# Designing a minibinder for a phosphocarrier protein

The surface covered by the binder consisted of helical stretches and adjoining loop residues on the phosphocarrier protein of [Clostridium] aminophilum. The binder was a helical minibinder of 94 residues.

Target sequence: MISEQVILGVPEGLHLRPANRLCNIAIGFQSSITFRVRESDYNAKSVLSTLGACIRFGDTFEIRCDGPDEQEALKAMCEAVRGELT

Starting binder sequence: SLSKEELIDELIELLDEIEEEVDKKEDNEEQKKRLKEAIKKVKESIKKAKSMSPEELKELVSILKLVLSEVKNFYTFFSKLIIIFFQFILAELQ

Predicted starting complex, target first:
């Protein structure tokens, strides 16, 4: 299991469209992927859970990846969260 | 490629499928009623949203497919999140 603290760089927050894109990235990995926000865990592979986390632009949260491809998963998720996806 | 009309038809079908799956799994009649109302408003807004591009419609199809998969594979304990999700969609369509 590896993790990283990140700041959401998506200006509109983790709303409908960014949550969909992030979820589609997450489901491409075998590892389990969770967000830890305000001491609660949210499943990054669930679009409903991701929206329910209510992460806004500039919020700090933790991404946790645990599995055979956890290194690749964490890199991809951090890039996406920082707004490095188009 | 699919036309806007075809994409709107697909969105309506996905919304019907989501409603059907929640009806099977949700026991709370008040939450079912709220869900049906939210879905009805989303259908009306999609049909009226002439300014949406085909790209925007395709993105909405993608997210509704994820929601449908989630409802099929998970428990009804997410019903409140589904209602909130449709409220987010309505705000985006306005």
């Amino acid at each position: 299991m590896i993790s990283e603290q990140v700041i959401l760089g998506v200006p509109e927050g983790l709303h409908l469209r960014p949550a969909n894109r992030l979820c589609n990235i997450a489901i491409g990995f075998q590892s389990s992927i969770t967000f830890r926000v305000r001491e609660s865990d949210y499943n990054a592979k669930s679009v409903l859970s991701t929206l329910g986390a209510c992460i806004r632009f500039g919020d700090t949260f933790e991404i946790r990846c645990d599995g055979p491809d956890e290194q690749e998963a964490l890199k991809a998720m951090c890039e996406a969260v920082r707004g490095e996806l188009t | 490629s699919l036309s806007k009309e075809e994409l709107i038809d697909e969105l309506i079908e996905l919304l019907d499928e989501i409603e059907e799956e929640v009806d099977k799994k949700e026991d709370n009649e008040e939450q079912k009623k709220r869900l049906k109302e939210a879905i009805k408003k989303v259908k009306e807004s999609i049909k009226k949203a002439k300014s949406m591009s085909p790209e925007e419609l395709k993105e909405l199809v993608s997210i509704l497919k994820l929601v449908l998969s989630e409802v099929k594979n998970f428990y009804t304990f997410f019903s409140k999140l589904i209602i909130i999700f449709f409220q987010f969609i309505l705000a985006e369509l306005q």

Each variant was made from the best design so far, and its substitutions were carried forward only if it improved on that design. All structures and changes in binding were computed, and none was checked by experiment. Substitutions always refer to the binder.

## The binder's third and fourth helices

The first variant combined E56M, E59R and L66A in helix 3. With these in place, predicted binding was weaker than for the starting design. They removed two negative charges, added a positive one and shortened a hydrophobic side chain. Neither design could be placed reliably on the target, so contacts could not explain the difference, and the starting design was retained.

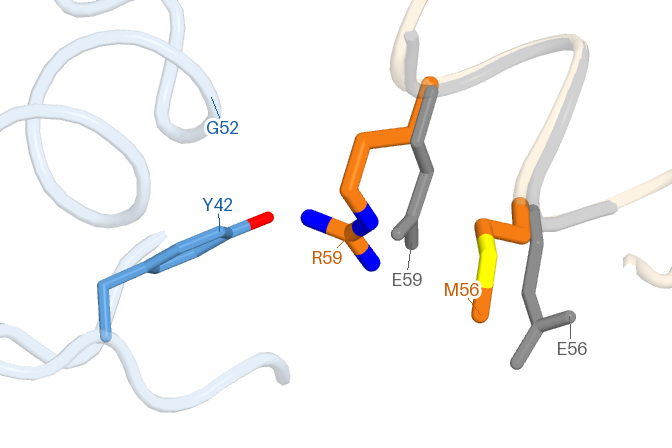
E59R and E56M are shown with target Tyr42 and Gly52, the old binder laid onto the new pose, with old side chains gray, new ones orange and target residues blue. Here and below, any dashes link polar atoms that lie close in one sampled model; the text follows the consensus of the predictions, so the two can differ.

Relative to the starting design, S62L in helix 3 made the modelled interaction stronger. The binder now had a defined position, although its Leu62 made no consistent contact with the target. Leucine favors helices more than serine does, so the benefit may have been indirect. S62L was carried forward.

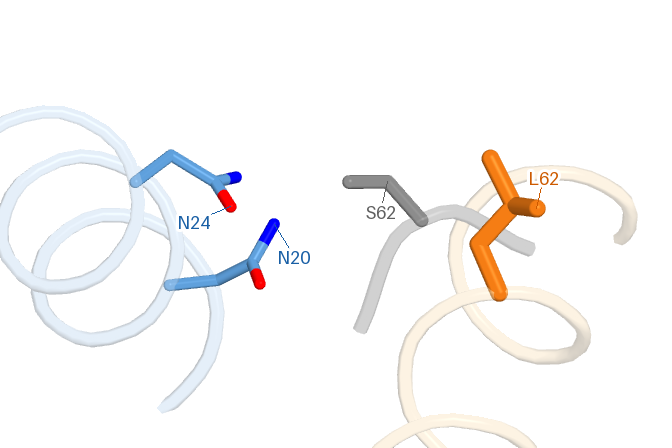
S62L is shown with target Asn20 and Asn24.

The I82E variant, altered in helix 4, was predicted to be a far weaker binder than the best design so far. Binder Ile82 had only grazed target Leu48, yet with glutamate there the complex became uncertain. A charge was probably costly beside that nonpolar side chain, and isoleucine stayed.

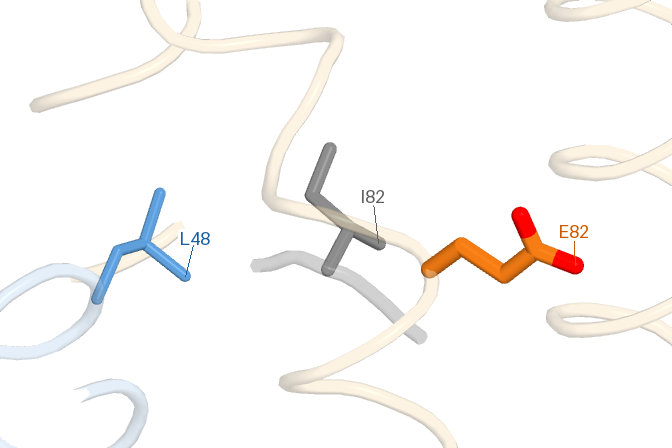
I82E is shown with target Leu48.

Together, E56D, E59Y and V67I in helix 3 and F85V in helix 4 greatly reduced predicted affinity. Binder Glu56 had formed a backbone hydrogen bond with target Arg17, and binder Glu59 a salt bridge with it. Binder Val67 had rested against target Leu48, and binder Phe85 against target Leu16, Leu48 and Leu51. The variant had no dependable binding geometry and was discarded. Lost charge pairing and reduced hydrophobic coverage were both plausible causes.

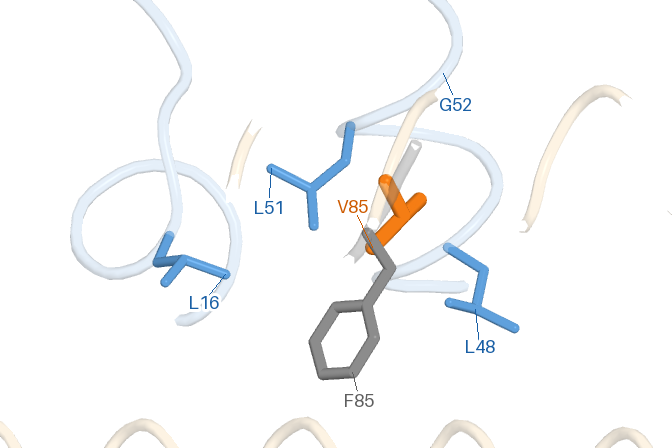
F85V is shown with target Leu16, Leu48, Leu51 and Gly52.

## Around the target's Arg17 and Ser46

With L60K in helix 3, computed binding was far weaker than for the best design so far. Binder Leu60 had lightly brushed target Leu16 and Arg17, whereas the lysine variant could not be positioned with confidence. Repulsion from the arginine or poorer packing within the binder may have been responsible. Leucine was kept.

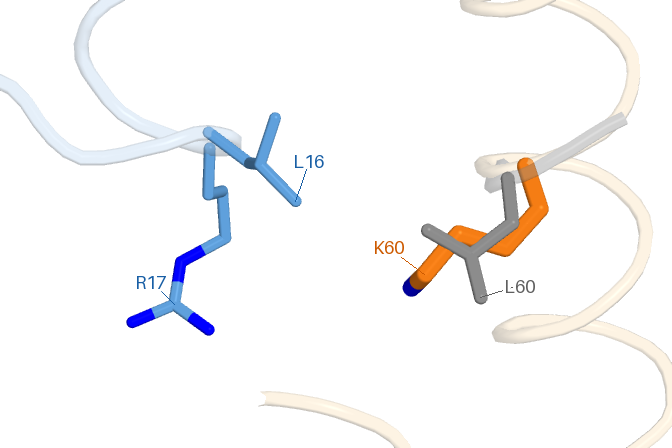
L60K is shown with target Leu16 and Arg17.

Relative to the same design, E92T in helix 4 made the predicted interaction much weaker. Binder Glu92 had lain against target Leu16 and Arg17 and formed a salt bridge with the latter. Threonine, short and uncharged, could not supply that pairing, which may explain why no clear arrangement emerged. The substitution was dropped.

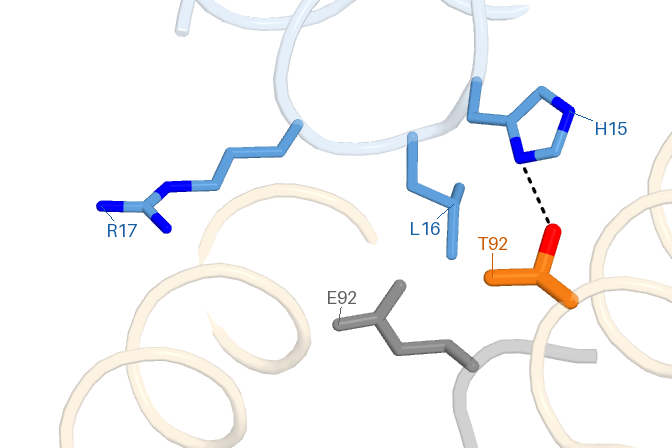
E92T is shown with target His15, Leu16 and Arg17.

The E70L variant, changed in helix 3, was modelled as a far weaker binder. Binder Glu70 had hydrogen-bonded to target Ser46 and the backbone of Val47 while packing against Ser46 and Leu48. A leucine side chain cannot form such bonds, a likely reason that the placement became unreliable. Glutamate remained.

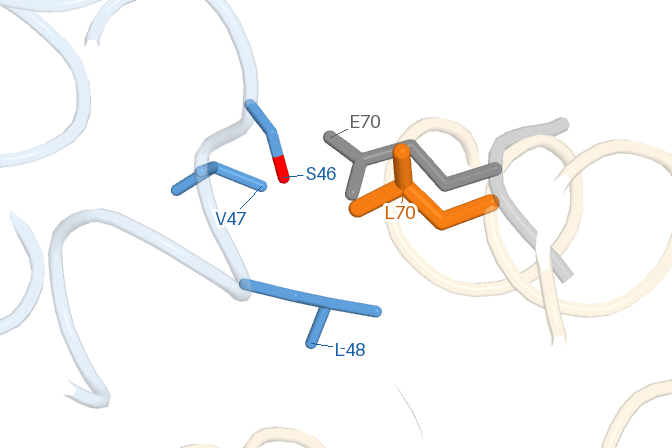
E70L is shown with target Ser46, Val47 and Leu48, the variant laid onto the earlier design's pose.

The F78E substitution in helix 4 enhanced predicted affinity and was carried forward. Neither the aromatic ring nor the carboxylate that replaced it made a persistent contact with the target, so the interface offered no direct explanation.

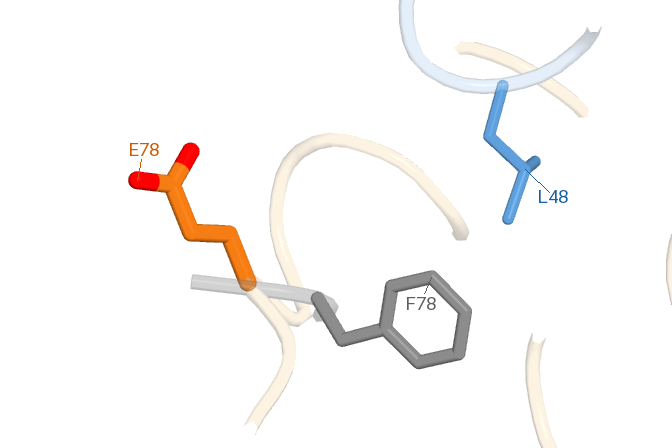
F78E is shown with target Leu48.

With L60Y, L62S and E70D in helix 3, predicted binding was about the same as for the best design so far. Binder Ser62 gained a hydrogen bond to target Asn20, binder Asp70 added one to the backbone of target Leu48, and binder Leu66 newly met target Asn20 and Cys23. However, binder Tyr60 made no lasting contact, binder Glu56 released target Arg17, and binder Ile63 left target Leu16. Gains and losses may have cancelled, and the variant was not adopted.

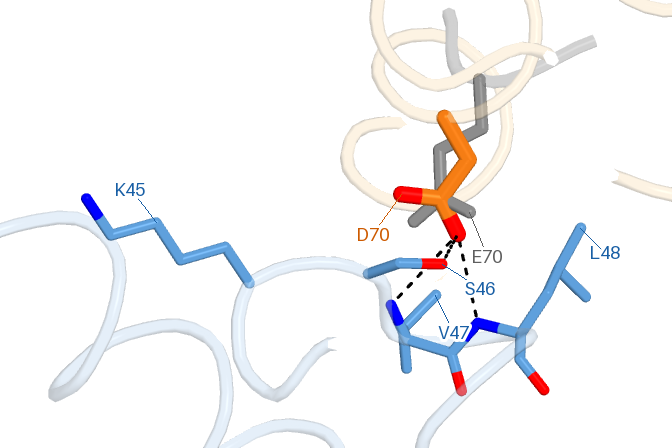
E70D is shown with target Lys45, Ser46, Val47 and Leu48.

Relative to the best design so far, E59Q in helix 3 made the computed interaction far weaker. Binder Glu59 had packed against target Arg17 in a salt bridge, and with glutamine the complex was poorly defined. Because glutamine preserves the size of glutamate but removes its charge, this comparison suggested that the charge itself mattered. Glutamate was retained.

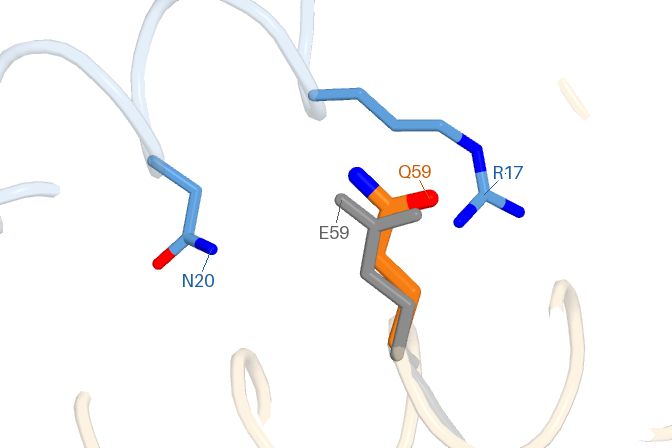
E59Q is shown with target Arg17 and Asn20, the variant laid onto the earlier design's pose.

## The target's leucine patch and neighboring asparagines

The variant combining M52K in a loop with I82L and I89L in helix 4 was predicted to be a stronger binder. Binder Leu82 still packed against target Leu48, but binder Leu89 touched target Leu16 more lightly than isoleucine had. Target Arg17 lost both its faint contact with binder position 52 and its contacts with binder Glu56. These changes did not explain the gain, and all three substitutions went forward together.

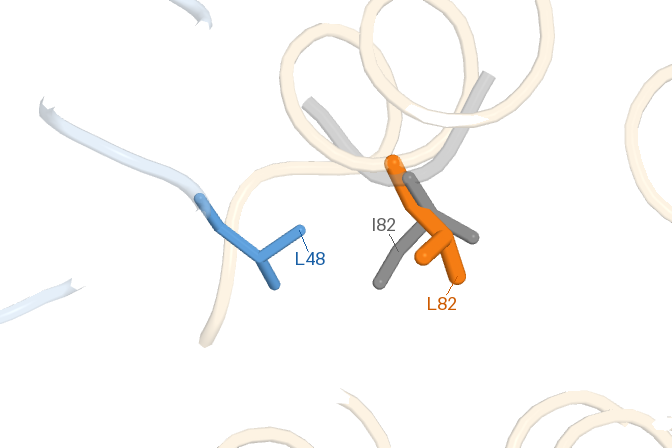
I82L is shown with target Leu48.

The L62S substitution, made alone, reduced predicted affinity. Unlike leucine, binder Ser62 hydrogen-bonded to target Asn20. Binder Leu66 also gained contact with target Cys23, while binder Ile84 lost contact with target Gly52. The new bond perhaps failed to repay a loss of helix stability, consistent with the earlier result for S62L. Leucine stayed.

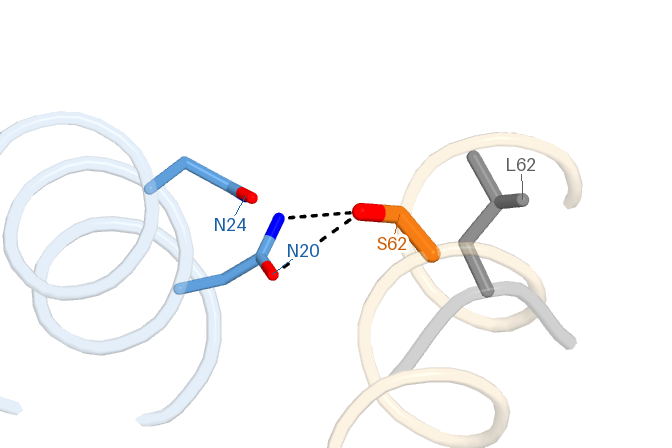
L62S is shown with target Asn20 and Asn24.

With L62S, I63V and E70D in helix 3 and F88M in helix 4, modelled binding was stronger than for the best design so far. Binder Ser62 hydrogen-bonded to target Asn20 and Asn24, and the smaller binder Val63 kept contact with target Asn20 but gave up Leu16. Binder Asp70 preserved the glutamate's contacts and added a hydrogen bond to the backbone of target Leu48, while binder Met88 replaced phenylalanine against target His15 and Leu51. Binder Leu66 gained target Asn20 and Cys23, and binder Ile84 lost target Gly52.

All four substitutions were carried forward. Since L62S alone had been unfavorable, the gain presumably came from its companions or from the combination.

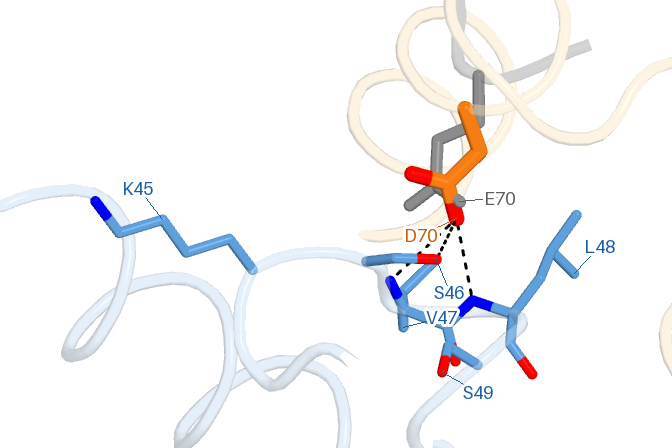
E70D is shown with target Lys45, Ser46, Val47, Leu48 and Ser49.

Relative to that design, K47R in helix 2 and I84N in helix 4 made the predicted interaction stronger. Neither binder position engaged the target consistently before or after, so contacts left the improvement unexplained. Both substitutions were kept.

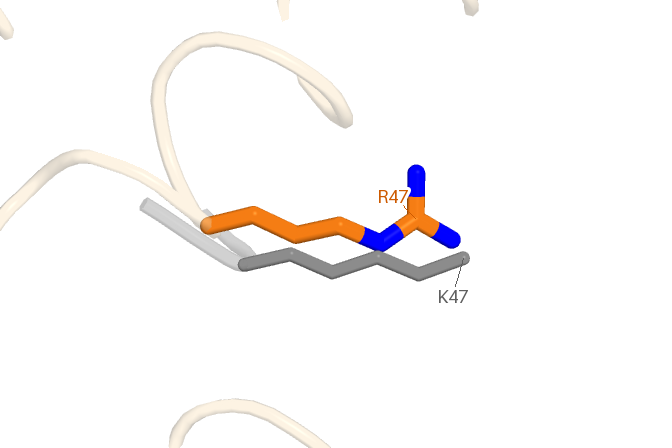
K47R is shown, with no target residue near enough to be drawn.

## From the target's Cys23 to Leu51

The variant carrying E59L, V63K and L66W in helix 3 and L89G in helix 4 was computed to be a far weaker binder, and it sat differently on the target. Binder position 59 exchanged salt bridges with target Arg17 and Arg21 for packing against Asn24 and Ile27. Binder Val63 had contacted target Asn20, whereas lysine hydrogen-bonded to Asn20 and Asn24 and reached Cys23 and Ile27. The bulky binder Trp66 lay against target Asn43, Lys45 and Ser46 instead of Asn20, Cys23 and Val47.

Binder Gly89 lost contact with target Leu16, and binder Ser62 lost its hydrogen bonds. New packing by binder Leu81, Phe85 and Met88 apparently did not compensate. No single substitution could be blamed, and the set was discarded.

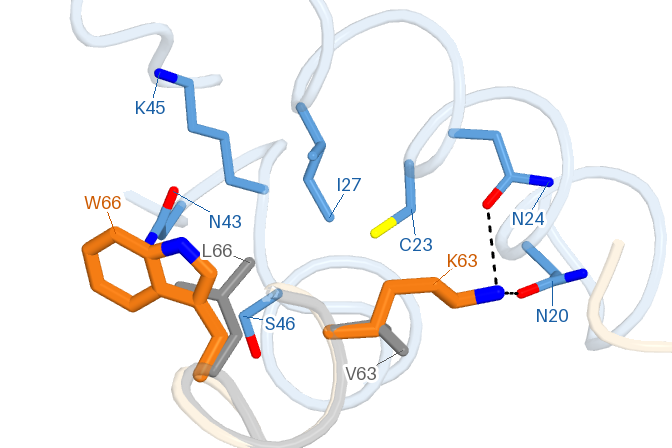
L66W and V63K are shown with target Asn20, Cys23, Asn24, Ile27, Asn43, Lys45 and Ser46, the old binder laid onto the new pose.

The L66I substitution in helix 3 sharply reduced predicted affinity. Binder Ile66 still met target Cys23 and Val47 but no longer Asn20, which also lost its backbone hydrogen bond with binder Val63. Isoleucine matches leucine in size but branches closer to the backbone, so shape probably mattered here beyond hydrophobicity. Leucine was retained.

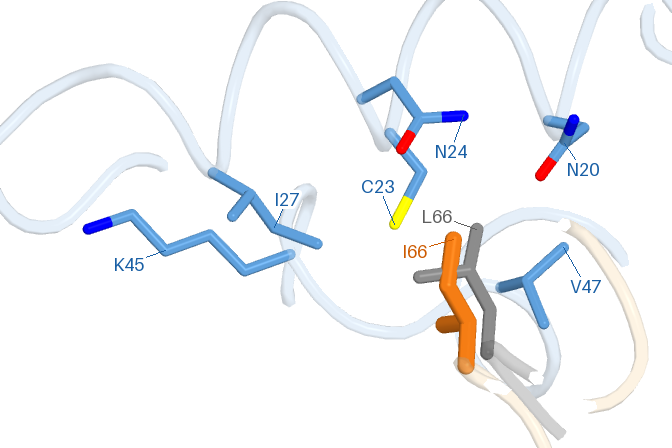
L66I is shown with target Asn20, Cys23, Asn24, Ile27, Lys45 and Val47.

With D70E in helix 3 and L81A, L82M and M88K in helix 4, expected binding was weaker than for the best design so far. Binder Glu70 lacked the aspartate's hydrogen bond to the backbone of target Leu48. Binder Met82 maintained packing against that leucine, but binder Ala81 scarcely reached it. Binder Lys88 only skimmed target Leu16 and Leu51, where methionine had packed. Thinner hydrophobic coverage and the missing bond may both have contributed, and the variant was set aside.

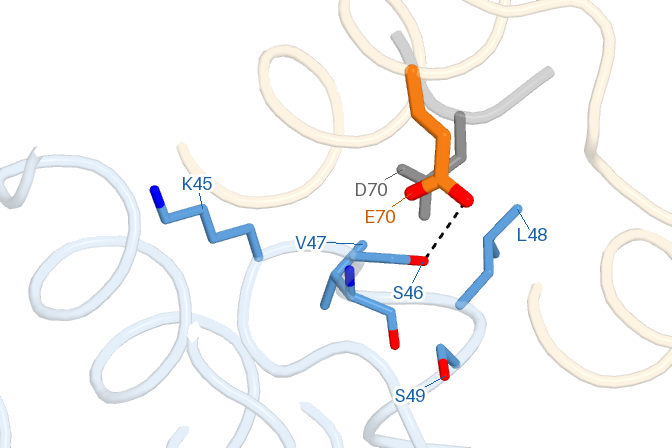
D70E is shown with target Lys45, Ser46, Val47, Leu48 and Ser49.

## The interface as a whole

The best design overall was the variant that introduced K47R and I84N. It also carried M52K, I63V, E70D, F78E, I82L, F88M and I89L, with position 62 restored to serine. Its predicted binding was far stronger than that of the starting design, and its interface was modelled with confidence.

Final binder sequence: SLSKEELIDELIELLDEIEEEVDKKEDNEEQKKRLKEAIKKVKESIRKAKSKSPEELKELVSVLKLVLSDVKNFYTFESKLLINFFQMLLAELQ

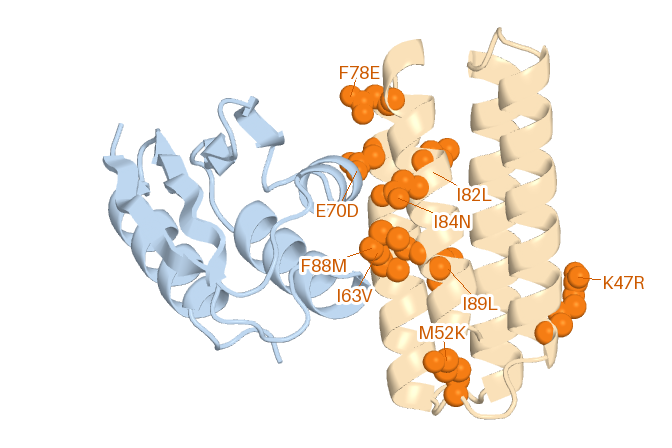
The final complex is shown with the target pale blue, the binder pale orange and side chains that differ from the start as orange spheres.

The predictions favored a hydrophobic binder face flanked by acidic residues. Binder Val67, Leu81, Leu82 and Phe85 covered target Leu48. Binder Phe85, Met88 and Leu89 covered target Leu16, with the methionine also reaching target Leu51. On one flank, binder Glu59 paired with target Arg17 and Arg21. On the other, a carboxylate at binder position 70, finally aspartate, hydrogen-bonded to target Ser46 and the backbone of Val47 and Leu48. Glutamate was also preferred to threonine at binder position 92, although in the final model it only packed against target Leu16.

Between the flanks, the predictions favored leucine at binder position 66, fitted against target Asn20, Cys23 and Val47. Binder Ser62 and Val63 engaged the nearby target asparagines, but were supported only as part of a combination. The models argued against removing the charge at binder position 59 or 70, placing lysine at 60 or glutamate at 82, and changing the branching at 66. Less directly, they also discouraged smaller or charged side chains over the target's leucines.